Fitting a minibinder to a dehydratase helix

A tyrosine stands out from a helix of 4a-hydroxytetrahydrobiopterin dehydratase from Bacteriovoracales, offering a broad aromatic ring among charged and polar neighbours. A helical minibinder of 77 residues is modelled against this surface. All structures and binding changes here come from computer prediction, with no laboratory measurement.

Target sequence: MSLSQKNCIPCKGGVPPLRKEDKYKLLTELNPEWKLIDDDKKIFLEIKFKDFKSPMELANQIAMLADEQWHHPDLEISYGRLAIKMWTHKIDDLVESDFIFASKVDKLINEFSIRS

Starting binder: GREELVRQAIEFAARQGYRMSEREARRFLDYQIRHFERAAGLSPEEFLALAAGDDFSFLNDLVEIYIRRERAARARR

Co-folded model of the target and the binder:
Amino acid sequence: MSLSQKNCIPCKGGVPPLRKEDKYKLLTELNPEWKLIDDDKKIFLEIKFKDFKSPMELANQIAMLADEQWHHPDLEISYGRLAIKMWTHKIDDLVESDFIFASKVDKLINEFSIRS
Amino acid sequence: GREELVRQAIEFAARQGYRMSEREARRFLDYQIRHFERAAGLSPEEFLALAAGDDFSFLNDLVEIYIRRERAARARR
């Protein structure tokens, strides 16, 4: 079962942060452009575009995914750019659901690129 | 060291039914070293230590992911 086929688990039960080795393993399941940032507590992806409407359109699709999974990234949009930052705010760290969400974003990006 | 990881990657891949040449194993390791340096800030030395630790559990996980992707790529051709 690929990472993107899983669903995000709500953090109501106090899920502990991933161990460093598990973060590294999960990172390899993602688009290679994803990076660990902020002392390995967040994952980050930056996507470049040639206009403003395309990052807005992709951001709206990510918003729908976030509400569906009830797991929400920070998004930064500017001309030609979408930046995505994902972590679990309650613990200020990463859990598996953050990587599951990122893998679903990877699928959205791939589908978006095909149609665009 | 690096030579130990090359041998381990080949051996583990064989147990998974995948023939990995020495050249392929070296390219695999070079890619992983560069990837973790860029994406996670690990020095090559830190990566090698991580990959060799815990009876090669981390390395074996990376090889398994690699094999899965290689098999998918061959199915597309």

Each candidate is compared with the parent sequence, meaning the best design so far. Replacements always refer to the binder.

Q: In the binder's second helix, A39 forms a backbone-to-backbone hydrogen bond with target L36. What does A39Q do?

A: Predicted affinity is far lower, and the candidate has no reliable bound arrangement. A backbone bond requires close approach, which probably leaves too little room for glutamine.

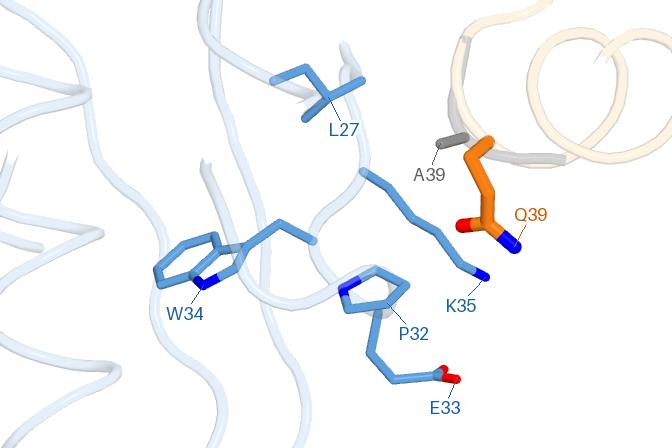
A39Q near target L27, P32 and W34, with the old side chain gray, the new one orange and target residues blue. Only one of the repeated predictions is pictured each time, with dashes for its possible hydrogen bonds; the text goes by what most predictions agree on, which may be fewer bonds.

Q: Binder H35 rests on target T28, while F58 in the fourth helix lies against target Y24 and K25. How does H35R+F58P fare?

A: It is a much poorer predicted binder and cannot be placed with confidence. Proline removes an aromatic contact and tends to break helices, making it the likelier culprit, though H35R may contribute.

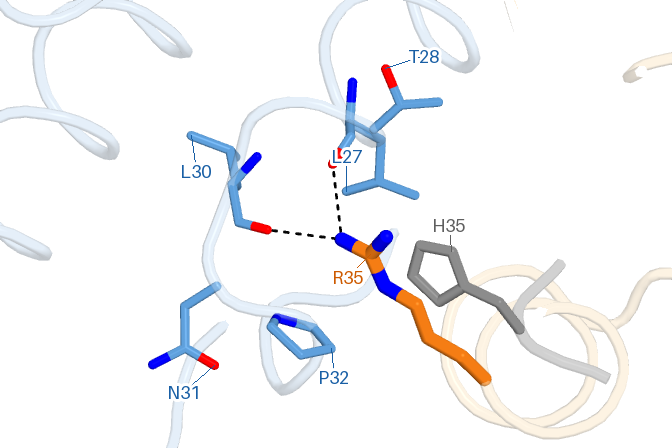
H35R beside target L27, T28 and P32.

Q: Binder R38 hydrogen-bonds to the target backbone at P32, and R69 does so at T28 and E29. Binder D61 forms a salt bridge with target K25. What follows from R38Q+D61K+R69D?

A: A large predicted loss follows, with no dependable docking. The charge reversals plausibly cause repulsion, setting lysine against target K25 and aspartate near target E29.

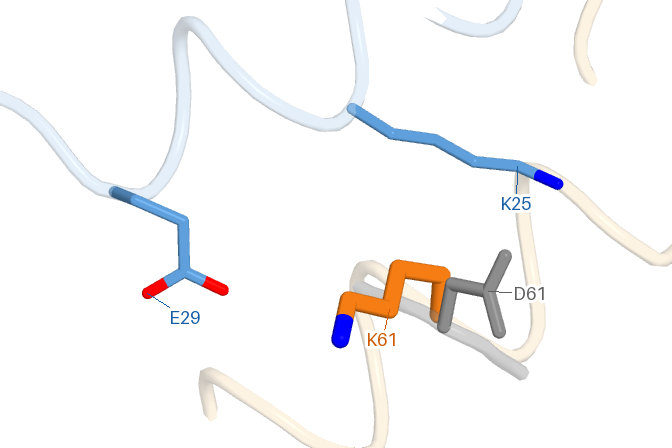
D61K with target K25 and E29.

Q: In the second helix, binder Q32 grazes target T28, while R38 and A39 bond to the backbone of target P32 and L36, respectively. What about Q32E+R38K+A39P?

A: Computed binding goes down sharply, and the binder's placement becomes uncertain. Proline lacks an amide hydrogen and may distort the backbone that meets target L36, although its effect is not isolated.

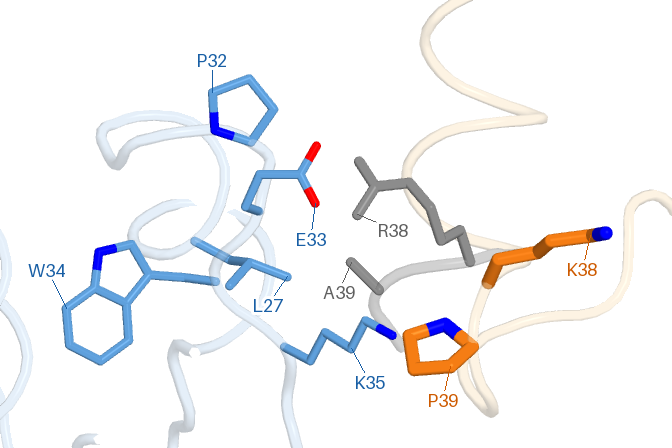
A39P+R38K overlaid on the earlier design's pose, near target P32, E33, W34 and K35.

Q: Binder L50, in the third helix, touches target E21 and Y24, and binder R38 bonds to the backbone of target P32. How does R38A+L50V compare?

A: It is predicted to be deleterious, and no convincing complex emerges. Both side chains become shorter, so either may fail to reach its former partners.

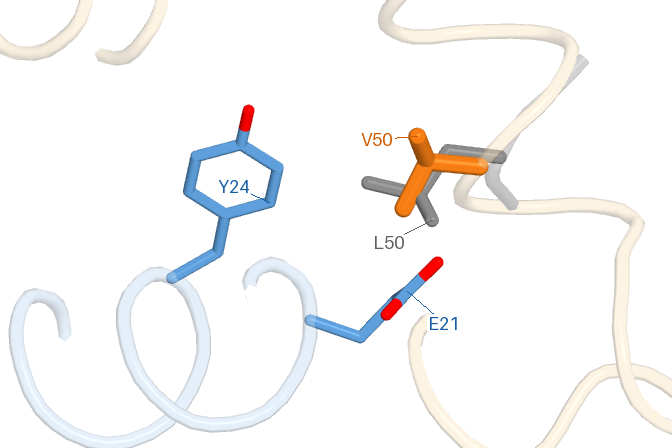
L50V next to target E21 and Y24.

Q: Binder S57, in the fourth helix, has no lasting contact with the target. What happens with S57K?

A: Predicted affinity is higher, and this candidate becomes the parent sequence. The new lysine sits near target K25, a like charge, so the contacts do not explain the gain.

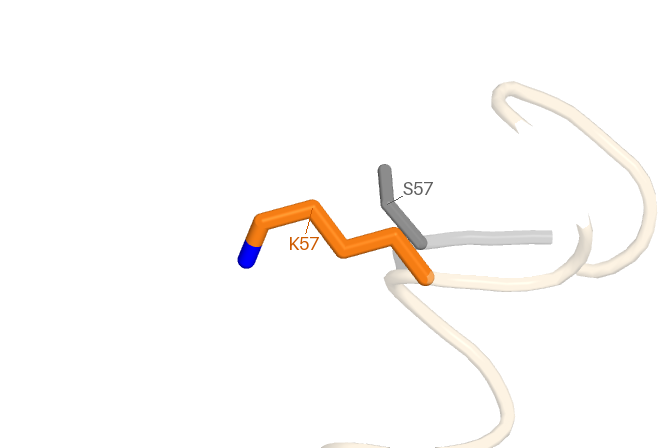
S57K, with no target residue near enough to draw.

Q: Binder F36 and A40 in the second helix and L42 in the following loop all touch target Y24, and F36 also meets target T28. What does F36I+A40E+L42V do?

A: The set is predicted to be strongly deleterious, leaving no trustworthy pose. Glutamate may force a charge into the snug nonpolar patch around the tyrosine, and the two beta-branched residues may also fit poorly.

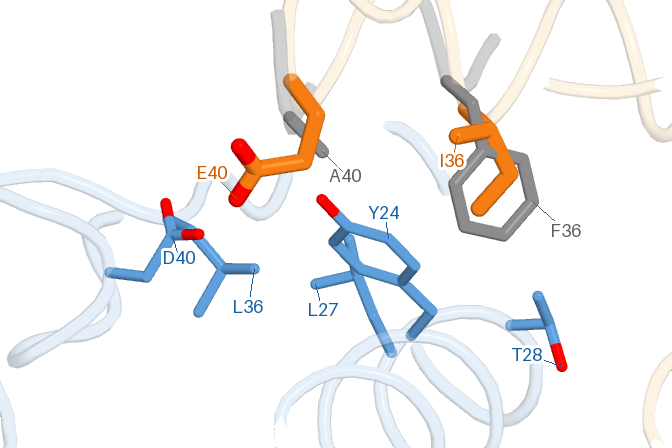
F36I+A40E facing target Y24, L27, T28 and L36.

Q: Binder L42 contacts target Y24, L50 contacts target E21 and Y24, and L62 in the fourth helix contacts target T28. How does L42F+L50H+L62A turn out?

A: Predicted affinity is much lower, with no settled binding position. Adding bulk, adding polarity and shortening a side chain could each spoil the fit these leucines provide.

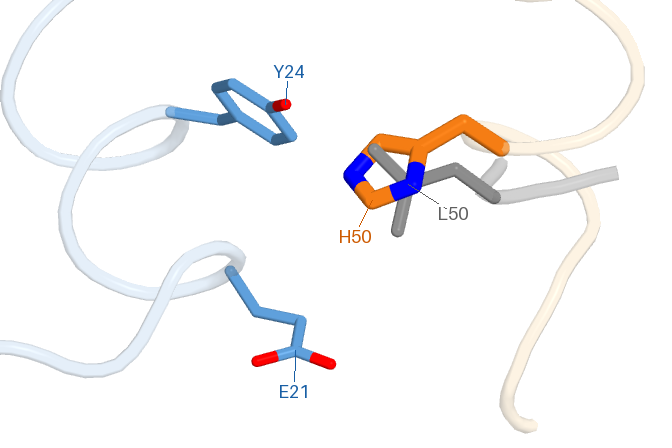
L50H alongside target E21 and Y24.

Q: In the current parent sequence, binder H35 lies against target P32 and hydrogen-bonds to its backbone, while R38 only brushes target P32 and K35. What comes of H35M+R38S?

A: Computed binding goes down. Binder M35 touches target T28, S38 hydrogen-bonds with target K35, and R69 gains contact with target E29. These additions apparently fail to make up for the lost contacts with target P32.

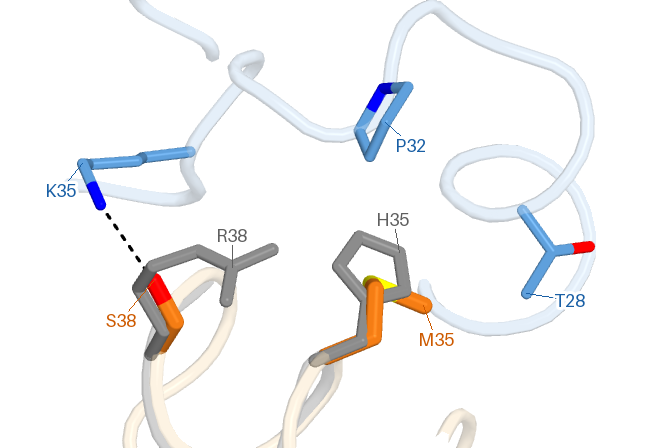
H35M+R38S with target T28, P32 and K35.

Q: Binder Q32 makes only glancing contact with target T28. Neither E11 in the first helix nor A72 in the fourth consistently reaches the target. What is the effect of E11A+Q32S+A72E?

A: This is a better predicted binder, and all three replacements join S57K in the parent sequence. None of the new residues holds a target contact, and binder H35 loses its hydrogen bond to target P32. The interface offers no clear explanation.

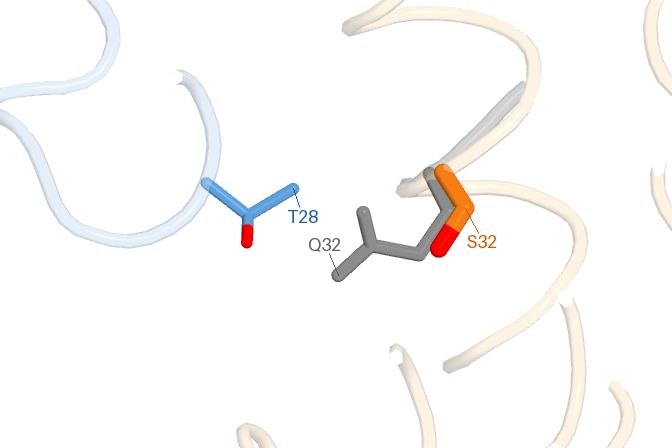
Q32S near target T28.

Q: Binder I65, in the fourth helix, leans on target E29. How does I65Q perform?

A: The result is a predicted loss. Glutamine hydrogen-bonds to target T28 and E29, while binder H35 loses contact with target P32. Nonpolar packing may be worth more here than hydrogen bonds, which must compete with water.

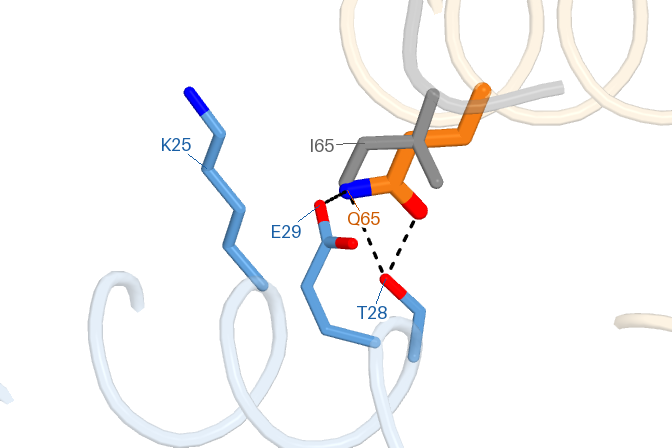
I65Q among target K25, T28 and E29.

Q: Binder A39 has its backbone bond to target L36, and binder L42 sits against target Y24. What does A39V+L42I change?

A: Predicted affinity is lower. V39 keeps the bond and adds contacts with target L27, W34 and K35, and I42 still meets target Y24. Target T28 gains contact with binder I65 but loses binder F36. The branched side chains may shift the binder into a less favorable seat.

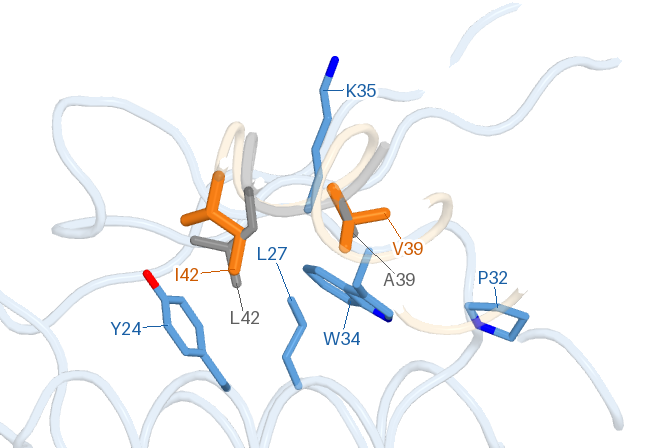
A39V+L42I beside target Y24, L27, W34 and K35.

Q: Binder R69 bonds to the backbone of target T28 and E29 and also lies along E29, while binder A39 bonds to target L36. Where does A39Y+R69H lead?

A: It leads to a large predicted loss, without a well-defined complex. Tyrosine probably crowds position 39, consistent with the glutamine and valine candidates, and histidine may lack the reach needed at 69.

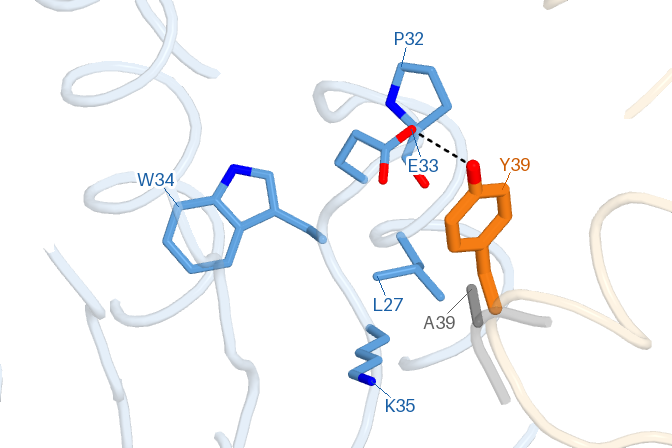
A39Y near target L27, P32, W34 and K35.

Q: Neither binder I10, in the first helix, nor K57 has a persistent target contact in the present parent sequence. How does I10V+K57S fare?

A: Computed binding goes down steeply. Neither new residue engages the target, and binder F58 gains contact with target K25, so the contacts leave the drop unexplained. Undoing the earlier S57K gain may contribute, as may altered packing within the binder.

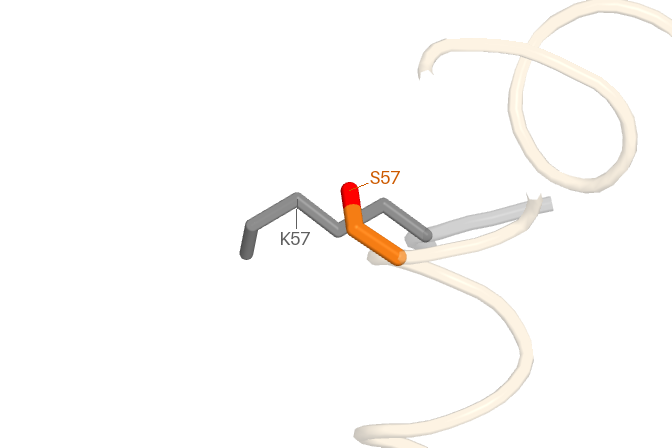
K57S, with no target residue within drawing distance.

Q: Binder I65 and R69 both touch target E29, and R69 bonds to the backbone of target T28 and E29. What results from I65H+R69K?

A: The candidate is a far poorer predicted binder. H65 contacts both target residues and bonds to the T28 backbone, but K69 has no stable partner, and binder L50 loses target E21. Lysine probably cannot reproduce the hydrogen bonding of arginine's broad guanidinium group, though H65 may share responsibility.

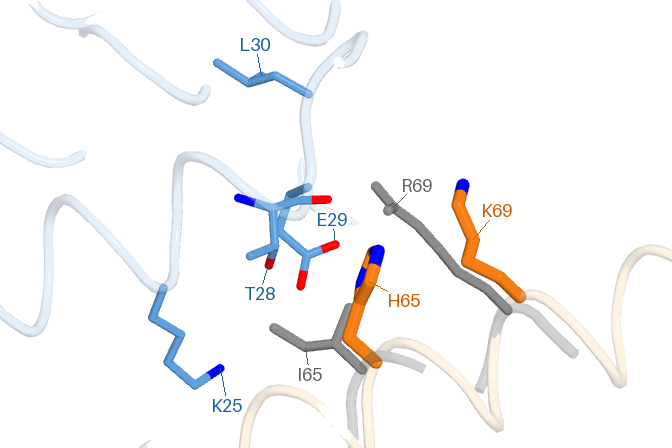
I65H+R69K opposite target K25, T28, E29 and L30.

Q: Binder F36 presses against target Y24 and T28, while its neighbour E37 makes no regular target contact. What does F36L+E37K do?

A: The pair is predicted to be strongly beneficial, and both replacements are kept. Binder L36 retains both partners, and K37 has none. Binder A40 now reaches target L36, and F58 adds target E21 and K25. The smaller leucine may let the helices settle closer, although an electrostatic contribution from E37K cannot be excluded.

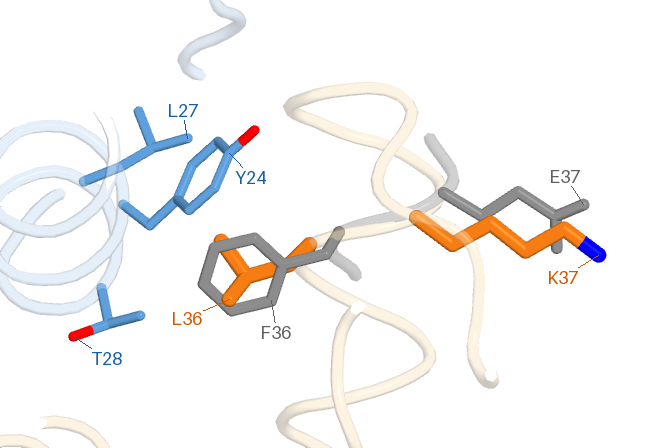
F36L+E37K with target Y24, L27 and T28.

This last candidate is the best overall. It carries E11A+Q32S+F36L+E37K+S57K+A72E, its interface is modelled with confidence, and its predicted affinity is far higher than that of the starting binder.

Final binder: GREELVRQAIAFAARQGYRMSEREARRFLDYSIRHLKRAAGLSPEEFLALAAGDDFKFLNDLVEIYIRREREARARR

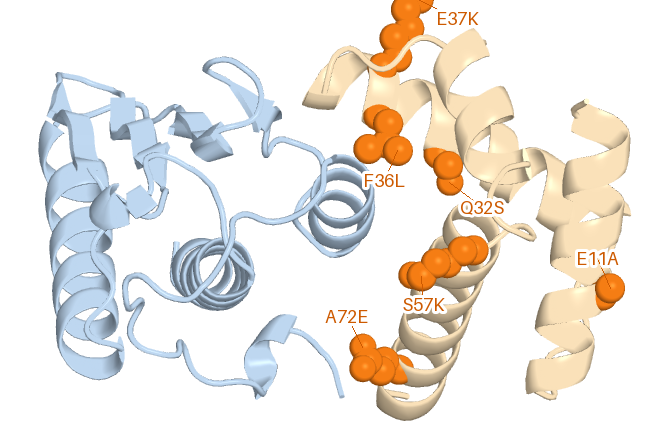
The whole final complex, with the target pale blue, the binder pale orange and side chains that differ from the start shown as orange spheres.

The predictions favor a nonpolar surface fitted around target Y24 and T28. Binder L36, A40, L42, L50 and F58 surround the tyrosine, while H35, L36 and L62 cover the threonine, with H35 also touching target P32. Leucine suits binder position 36, at least alongside K37. At position 39, alanine is favored, probably because it lets the backbone approach target L36 without crowding.

Around target K25 and E29, the favored binder has aspartate at 61, nonpolar isoleucine at 65, and arginines at 68 and 69, which give E29 a salt bridge and a backbone hydrogen bond, respectively. Binder R38 forms another salt bridge with target E33, and lysine is preferred to serine at 57 for reasons the contacts do not reveal.

The predictions argue against bulk at binder position 39, proline in the contacting helices, charged or polar replacements facing target Y24, glutamine at 65, and charge reversals at 61 and 69. Many of these preferences rest on combined replacements, so the evidence is most direct for A39, K57 and I65.